# An antibody Fv against a Burkholderiaceae deaminase-reductase domain protein

## The starting design and its footprint

The target was a Burkholderiaceae protein annotated as containing a bacterial bifunctional deaminase-reductase C-terminal domain, and the sequence used may be a single domain of it. The binder was an antibody Fv with a heavy chain (HC) and a light chain (LC), each numbered sequentially rather than by an antibody scheme. Every structure and every effect on binding described here came from computational prediction, not from measurement.

Target sequence: MHFQPDLNPNLNAITSCDENAIKVNNIPFASSIWVTPEGAVQTLTAHSIADLTGELFEAVSKATPEVVLIGTGVRQHFLHPVLLAPLTQARIGVECMSSDAACRTYNVLMSEGRRVLALILLPN

Starting design: VH: EVQLVESGGGLVQPGGSLRLSCAASGFTISSFLIHWVRQSPGKGLEWVARIDPSDGDTRYADSVKGRFTISADTSKNTAYLQMNSLRAEDTAIYYCSRSDVFAGSALDYWGQGTLVTVSS VL: DIQMTQSPILLSASVGDRVTITCRASQDIGNALAWYQQRTNGSPRLLIYSASNLQSGVPSRFSGSRSGTDFTLTISSLQPEDIADYYCQQTALTPWTFGAGTKVEIK

This is the structural model for those sequences.
Amino acid sequence: MHFQPDLNPNLNAITSCDENAIKVNNIPFASSIWVTPEGAVQTLTAHSIADLTGELFEAVSKATPEVVLIGTGVRQHFLHPVLLAPLTQARIGVECMSSDAACRTYNVLMSEGRRVLALILLPN
Amino acid sequence: EVQLVESGGGLVQPGGSLRLSCAASGFTISSFLIHWVRQSPGKGLEWVARIDPSDGDTRYADSVKGRFTISADTSKNTAYLQMNSLRAEDTAIYYCSRSDVFAGSALDYWGQGTLVTVSS
Amino acid sequence: DIQMTQSPILLSASVGDRVTITCRASQDIGNALAWYQQRTNGSPRLLIYSASNLQSGVPSRFSGSRSGTDFTLTISSLQPEDIADYYCQQTALTPWTFGAGTKVEIK
Repeated sequence: MHFQPDLNPNLNAITSCDENAIKVNNIPFASSIWVTPEGAVQTLTAHSIADLTGELFEAVSKATPEVVLIGTGVRQHFLHPVLLAPLTQARIGVECMSSDAACRTYNVLMSEGRRVLALILLPN
Repeated sequence: EVQLVESGGGLVQPGGSLRLSCAASGFTISSFLIHWVRQSPGKGLEWVARIDPSDGDTRYADSVKGRFTISADTSKNTAYLQMNSLRAEDTAIYYCSRSDVFAGSALDYWGQGTLVTVSS
Repeated sequence: DIQMTQSPILLSASVGDRVTITCRASQDIGNALAWYQQRTNGSPRLLIYSASNLQSGVPSRFSGSRSGTDFTLTISSLQPEDIADYYCQQTALTPWTFGAGTKVEIK
């Protein structure tokens, strides 16, 4: 899936997402990623929702995003509520959806100037 | 090459104090979580504490809260465990280890350990 | 706190045998489970992370699997250098907790 995000060259825009890679500013990542509008893209070893840990979500909370998107792969999956506790205790909104939907939603929020953080699993 | 080297162990009386050091090389500690894990014959492996050196965030096991303080000095690439009000049950080999929140949070490298003996 | 129940405590086997060690979590931890090897007078060494991923430099005879809250470490063909203690650890939530260990020896 190719995306046509806002043309701000200083922001991380997701330009494509498929089973092999997620591209940020046309740079391919052959892994799951952590992406914010600014800063370096982080790669994740997680392949599925079951690989996500509470320690990761504590790190997400400390980044103080306004909203968190979780792209759960090809299909939407639910996370165990205990893993999300660091986010809910900090009153950070979290949305789970398919990885393709997360890519599109991230680009919209990023273009609106929102402090969005996306954890996106490869859709494979 | 990734290495963690513990030091500062020794013999101490109950109620005493010790400070352990964990010198890291081959990686920057601010990119990882740094942990202390101890091992004793009676309790096996027991997680003690961890720190995120990038922001100073800490977590402690209930058995050590209020007595132990984990800290880090990123300029020296070194973590520390200040142990106060030591008890006999704190006798153990203390290991330093690291985890990567982006890579499944397992303890992928361990130091050689330093022995702490709290004699009655 | 999440309890990790590891069995057996002691395992005696011959060189070449298939060896299986199990660990049960007291609640659902997903794949947040690691396996460690500790040889006599050595430090723990990571073997398996995220339940089934082999750590770099670890021989391929080691493997891990999960069924619900039950986790298994398998050594497909036991070698003399595999004499060690083995521990599971959950990595899902603080406090991180370990199994009590399994001693593997050659009979």

The Fv lay across a largely helical stretch of the target, from Ala50 to Lys62. In CDR-H2, HC Asp52, Asp55 and Asp57 formed salt bridges with target Lys62. HC Arg50 and Arg59 paired with target Glu58, although HC Arg50 also sat near the like charge of target Lys62.

In CDR-H3, HC Phe102 rested against target Leu56 and the strand residues Trp34, Gln42 and Leu44, while its backbone hydrogen-bonded to that of target Thr45. HC Val101 and LC Trp96 lay against target Glu55, and HC Ser105 hydrogen-bonded to target Thr53 and Glu55. LC Asn31 met target Ala50 and Asp51, LC Ala92 made a backbone hydrogen bond with target Gly54, and LC Leu93 reached target Val82.

## CDR-L1 at target Ala50 and Asp51

According to the prediction, LC p.Asn31Phe may render the binder far less potent at binding than the starting design. LC Asn31 had nestled against target Ala50, with a backbone hydrogen bond to it and a further hydrogen bond to target Asp51. The mutant yielded no reliable pose, so its contacts could not be read. A phenyl ring is bulkier than an amide and cannot donate a hydrogen bond to a carboxylate, and either difference may have mattered.

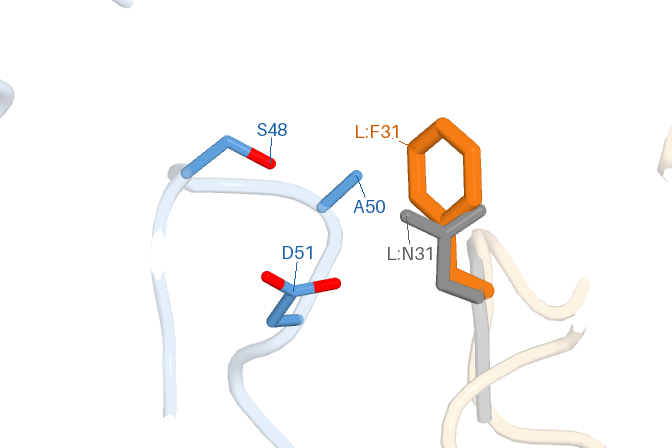
LC p.Asn31Phe laid onto the earlier design's pose, with the old side chain in gray, the new one in orange and target Ser48, Ala50 and Asp51 in blue. In every panel, a dashed line is a polar contact in that particular model; the discussion ignores those that don't recur across predictions.

For LC p.Asn31Val, predicted binding deteriorated sharply relative to the starting design. Again the complex could not be modelled with confidence. Valine is close to asparagine in size, so bulk alone was an unlikely explanation for both mutants. Each had removed the polar group facing target Asp51, which suggested that this hydrogen bond mattered. LC Asn31 was kept.

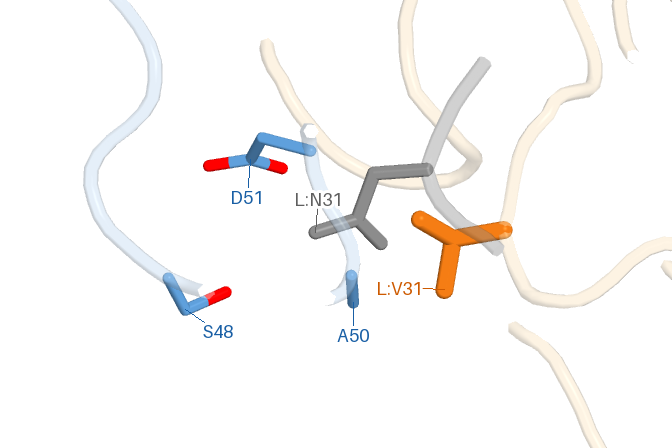
LC p.Asn31Val beside target Ser48, Ala50 and Asp51.

## CDR-H3 and CDR-L3 around target Thr45 and Val82

The takeaway for HC p.Ala103Ser was that modelled binding improved over the starting design. Alanine and serine alike only grazed target Thr45. Elsewhere, HC Ser105 settled against target Thr53, and HC Arg50 lost its salt bridge with target Glu58. These contacts did not clearly explain the gain, although a small polar residue may suit a lightly buried loop position. This mutant became the best design so far.

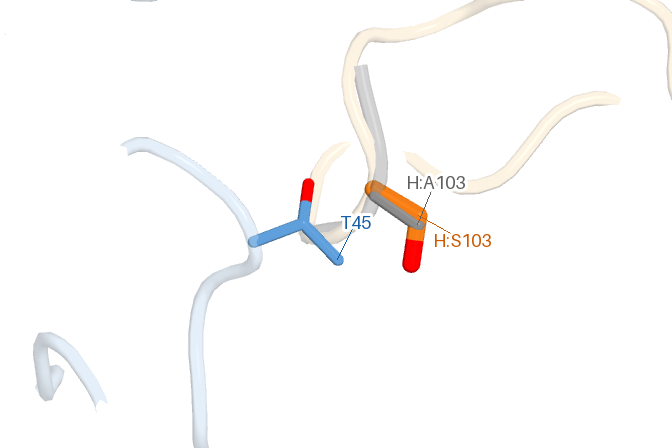
HC p.Ala103Ser next to target Thr45.

HC p.Gly104Leu, compared with the best design so far, was predicted to reduce affinity. The glycine had only brushed target Thr45 and Thr53, whereas the leucine pressed against target Thr45, Ala46 and Asp51. HC Arg50 regained target Glu58 and HC Val101 reached target Leu56, but HC Ser105 lost both its hydrogen bond and its packing with target Thr53. The added bulk, or the loss of glycine's backbone freedom, may have shifted the loop. The replacement was dropped.

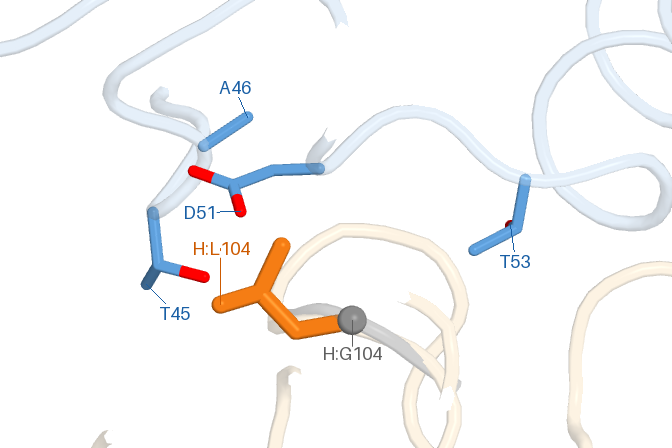
HC p.Gly104Leu with target Thr45, Ala46, Asp51 and Thr53.

The prediction suggested that LC p.Leu93Phe may leave the binder less potent at binding than the best design so far. The leucine in CDR-L3 had rested on target Val82, and the ring extended that contact to target Leu83. HC Arg50 again recovered target Glu58, while HC Ser105 no longer leaned on target Thr53. Phenylalanine was a reasonable chemical match for this hydrophobic patch, and the contacts offered no clear reason for the decline. LC Leu93 stayed.

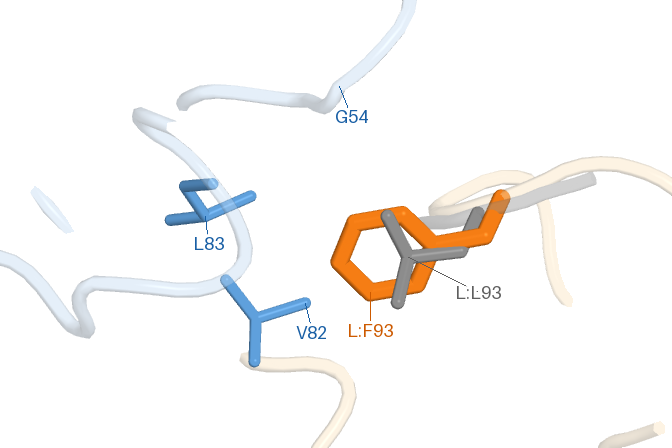
LC p.Leu93Phe with target Gly54, Val82 and Leu83.

## The helix face from target Glu55 to Lys62

With HC p.Val101Tyr, computed binding deteriorated severely against the best design so far. The valine had sat against target Glu55, and no trustworthy pose emerged for the tyrosine. One plausible reading was that a large ring could not fit between CDR-H3 and the helix. The valine was retained.

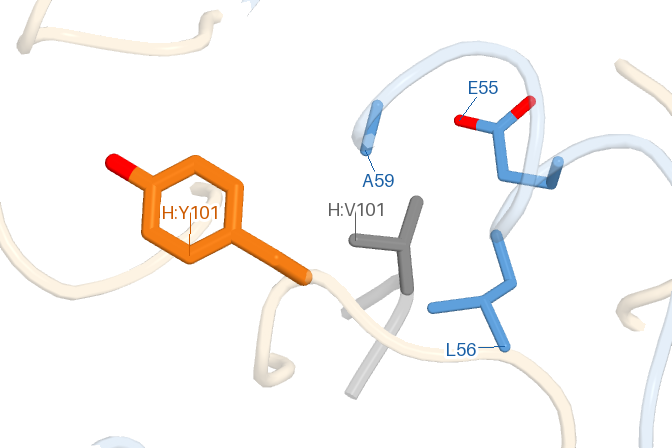
HC p.Val101Tyr near target Glu55, Leu56 and Ala59.

For HC p.Leu33Phe, the result was a large fall in predicted binding from the best design so far. Both side chains at this CDR-H1 position lay against target Glu55, but their surroundings differed. In the mutant, HC Arg50 switched its salt bridge from target Glu55 to Glu58, HC Ser99 and Ser105 gained hydrogen bonds to target Glu55, and HC Phe102 lost touch with target Leu56. Crowding by the ring was possible, though these contacts did not account for so large a drop. The replacement was not kept.

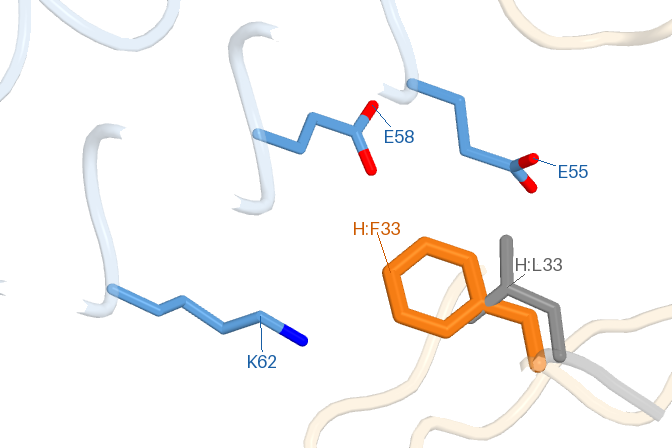
HC p.Leu33Phe with target Glu55, Glu58 and Lys62.

LC p.Trp96Arg was predicted to enhance affinity over the best design so far. The tryptophan in CDR-L3 had simply lain against target Glu55, whereas the arginine formed a salt bridge with it. HC Arg50 moved from target Glu55 to Glu58, where HC Arg59 lost its salt bridge. HC Ser99 and Ser105 gained hydrogen bonds to target Glu55, and HC Phe102 lost contact with target Leu56.

Much the same rearrangement had accompanied HC p.Leu33Phe, so the new salt bridge was the likelier source of the gain. A carboxylate covered by a binder gives up water, and an arginine can compensate with both charge and hydrogen bonds. This mutant, which also carried HC Ser103, became the best design so far.

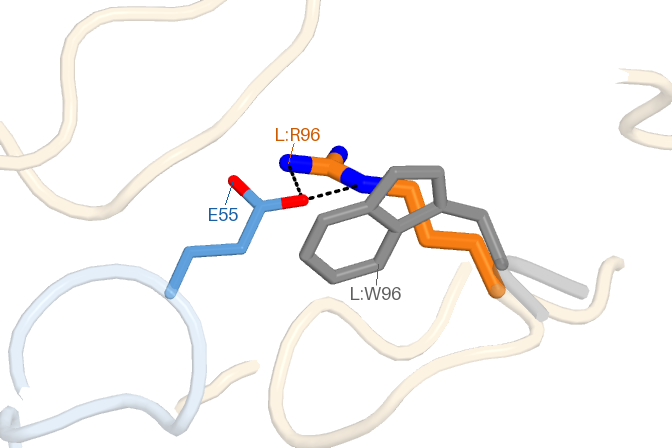
LC p.Trp96Arg facing target Glu55.

On the modelled evidence, HC p.Asp52Tyr may render the binder much less potent at binding than the best design so far. The aspartate had formed a salt bridge with target Lys62, and the mutant could not be placed on the target with confidence. Tyrosine both removed a charge and added bulk within the acidic cluster of CDR-H2, and those effects could not be separated. HC Asp52 remained.

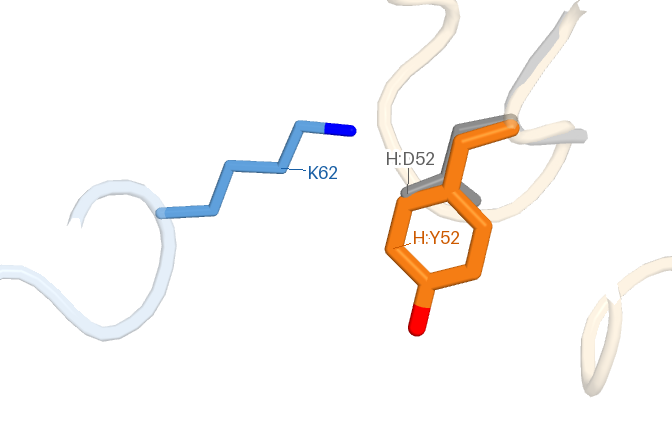
HC p.Asp52Tyr laid onto the earlier design's pose, beside target Lys62.

## The strand patch and the margins of the site

For HC p.Phe102Tyr, predicted binding deteriorated greatly relative to the best design so far. The tyrosine kept the ring's contacts with target Trp34, Gln42 and Leu44, reached target Leu56 and hydrogen-bonded to target Gln42. However, the backbone hydrogen bond with target Thr45 disappeared, and HC Asp55 no longer rested on target Lys62. Accommodating the hydroxyl may have pulled the loop out of position, at a cost the new bond did not repay. The phenylalanine was kept.

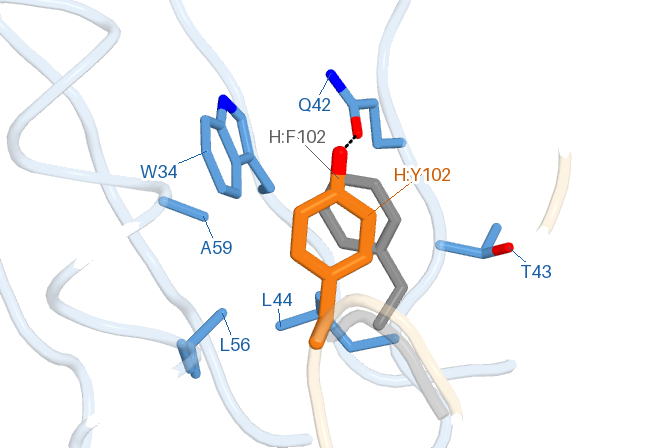
HC p.Phe102Tyr among target Trp34, Gln42, Thr43, Leu44, Leu56 and Ala59.

The takeaway for LC p.Thr91Ala was that computed binding held about level with the best design so far. Both residues had only marginal contact with target Thr53, and HC Ser105 gained packing against that same residue. The threonine side chain in CDR-L3 apparently contributed little, and the replacement was not adopted.

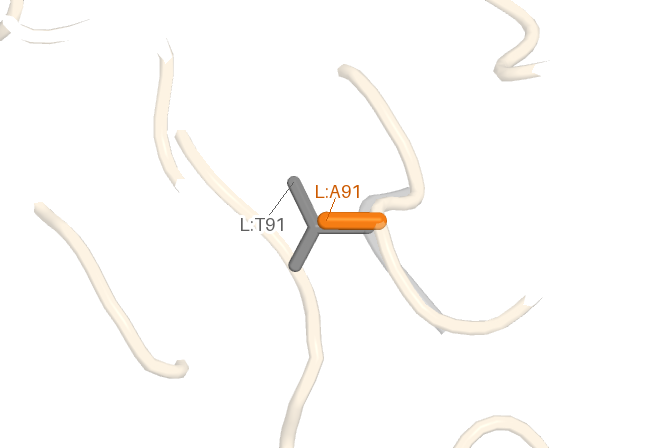
LC p.Thr91Ala, with no target residue close enough to be drawn.

HC p.Arg59Asn was predicted to roughly preserve the affinity of the best design so far. By this stage the arginine only skimmed target Glu58, and the asparagine made no consistent contact. HC Arg50 gained packing and a salt bridge with target Glu55 and moved away from target Lys62, while HC Ser105 leaned on target Thr53. With HC Arg50 already serving target Glu58, HC Arg59 was probably dispensable. The best design so far was unchanged.

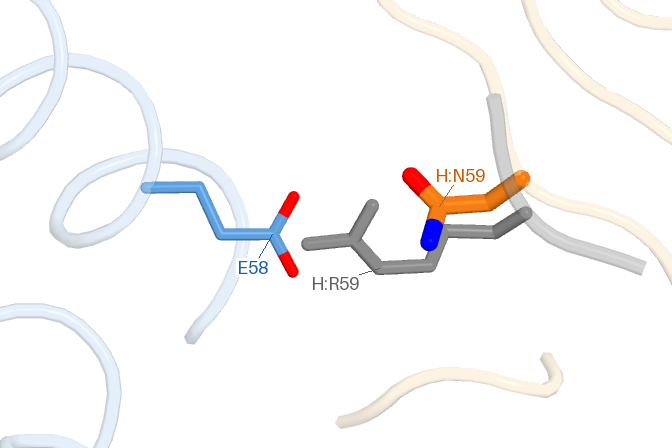
HC p.Arg59Asn near target Glu58.

In the prediction, HC p.Phe102Thr appeared to make the binder far less potent at binding than the best design so far. The threonine kept the backbone pairing with target Thr45, added further backbone hydrogen bonding there and still touched target Leu44, but it lost target Trp34 and Gln42. HC Leu33 and Ser99 also lost their contacts with target Glu55. Backbone bonding apparently could not make up for the surface the ring had covered, and the mutant was set aside.

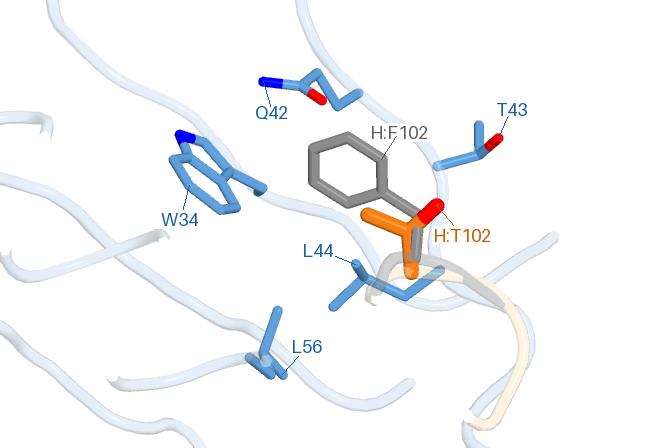
HC p.Phe102Thr with target Trp34, Gln42, Thr43, Leu44 and Leu56.

With HC p.Ser103Arg, modelled binding persisted essentially unchanged from the best design so far. The arginine lay along target Thr45, which the serine had only grazed. HC Val101 and Phe102 gained contact with target Leu56, and HC Ser99 lost its hydrogen bond to target Glu55. The position seemed to have room for a long polar side chain but offered it no charged partner. HC Ser103 was carried on.

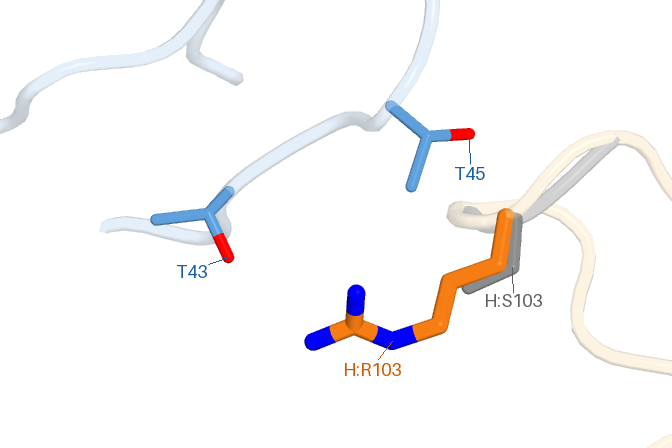
HC p.Ser103Arg beside target Thr43 and Thr45.

## The loops at target Thr53 and Leu44

For LC p.Ala32Pro, the upshot was that predicted binding improved on the best design so far. The alanine had made only glancing contact with target Ala50 and Thr53, whereas the proline fitted against target Asp51 and Thr53. The gain came despite lost hydrogen bonds from HC Ser99 to target Glu55 and from HC Ser105 to target Thr53. The compact ring probably filled a small gap, and it may also have stiffened CDR-L1 beside LC Asn31. This mutant became the best design so far.

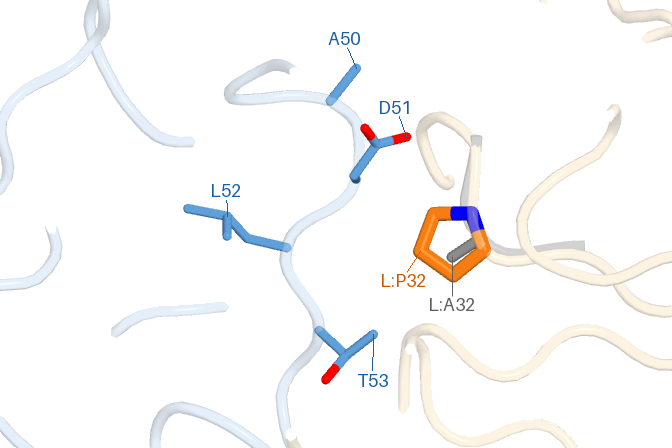
LC p.Ala32Pro with target Ala50, Asp51, Leu52 and Thr53.

HC p.Phe102Ile, compared with the best design so far, was predicted to reduce affinity. The isoleucine kept target Leu44 and the backbone hydrogen bond with target Thr45, but did not reach target Trp34 or Gln42. HC Leu33 also came away from target Glu55. Hydrophobicity alone seemed insufficient. Together with the tyrosine and threonine mutants, this suggested a need for a flat, nonpolar ring that spans the strand patch while leaving the backbone in place. HC Phe102 stayed.

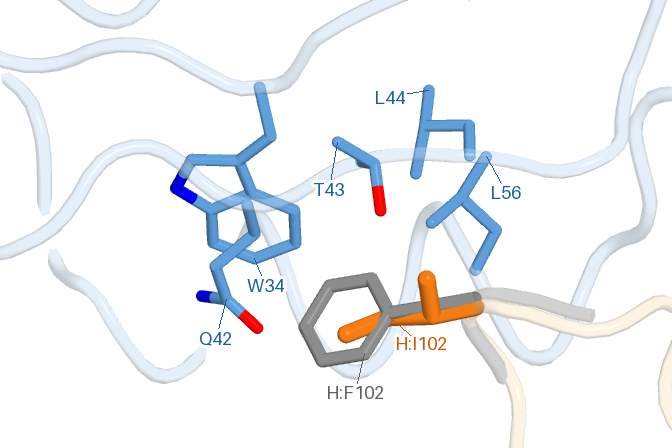
HC p.Phe102Ile with target Trp34, Gln42, Thr43, Leu44 and Leu56.

## The resulting design

The best design overall carried HC p.Ala103Ser and LC p.Ala32Pro/p.Trp96Arg. It was predicted to bind far better than the starting design, and its interface was modelled with confidence.

Final design: VH: EVQLVESGGGLVQPGGSLRLSCAASGFTISSFLIHWVRQSPGKGLEWVARIDPSDGDTRYADSVKGRFTISADTSKNTAYLQMNSLRAEDTAIYYCSRSDVFSGSALDYWGQGTLVTVSS VL: DIQMTQSPILLSASVGDRVTITCRASQDIGNPLAWYQQRTNGSPRLLIYSASNLQSGVPSRFSGSRSGTDFTLTISSLQPEDIADYYCQQTALTPRTFGAGTKVEIK

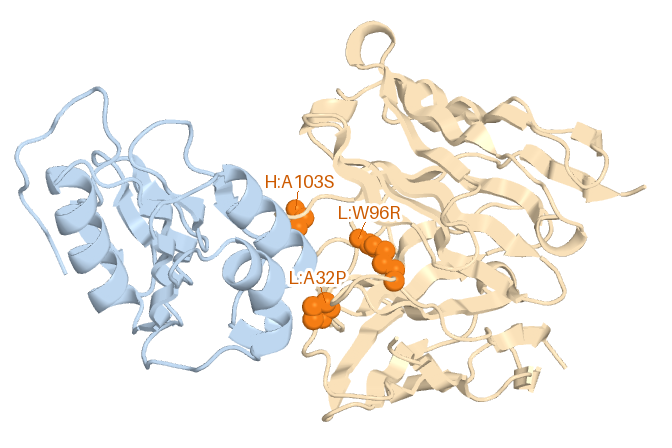
The whole final complex, with the target in pale blue, the binder in pale orange and the side chains that differ from the start as orange spheres.

## What the predictions favored on this target

Along the helix, the predictions favored complementary charge. Target Glu55 was best served by LC Arg96, with HC Leu33 and Val101 packed beside it and HC Ser105 providing a hydrogen bond. Target Lys62 was held by HC Asp52, Asp55 and Asp57, and target Glu58 by HC Arg50, although of these only HC Asp52 was tested.

On the strand patch of target Trp34, Gln42 and Leu44, they favored phenylalanine at HC 102, with its backbone paired to target Thr45. Around target Ala50, Asp51 and Thr53, they favored a compact hydrogen-bonding side chain at LC 31, as asparagine provided, next to proline at LC 32. Glycine at HC 104 and leucine at LC 93 were preferred to the larger residues tried. Serine did better than alanine at HC 103, where arginine was also tolerated, and HC 59 and LC 91 each accepted a smaller residue with little predicted effect.

The changes to avoid, on these predictions, were aromatic rings at HC 33, HC 52, HC 101 and LC 93, nonpolar residues at LC 31, and either a ring hydroxyl or a smaller side chain at HC 102. Extra contact alone was a poor guide, since several mutants touched more of the target and were still predicted to bind less well.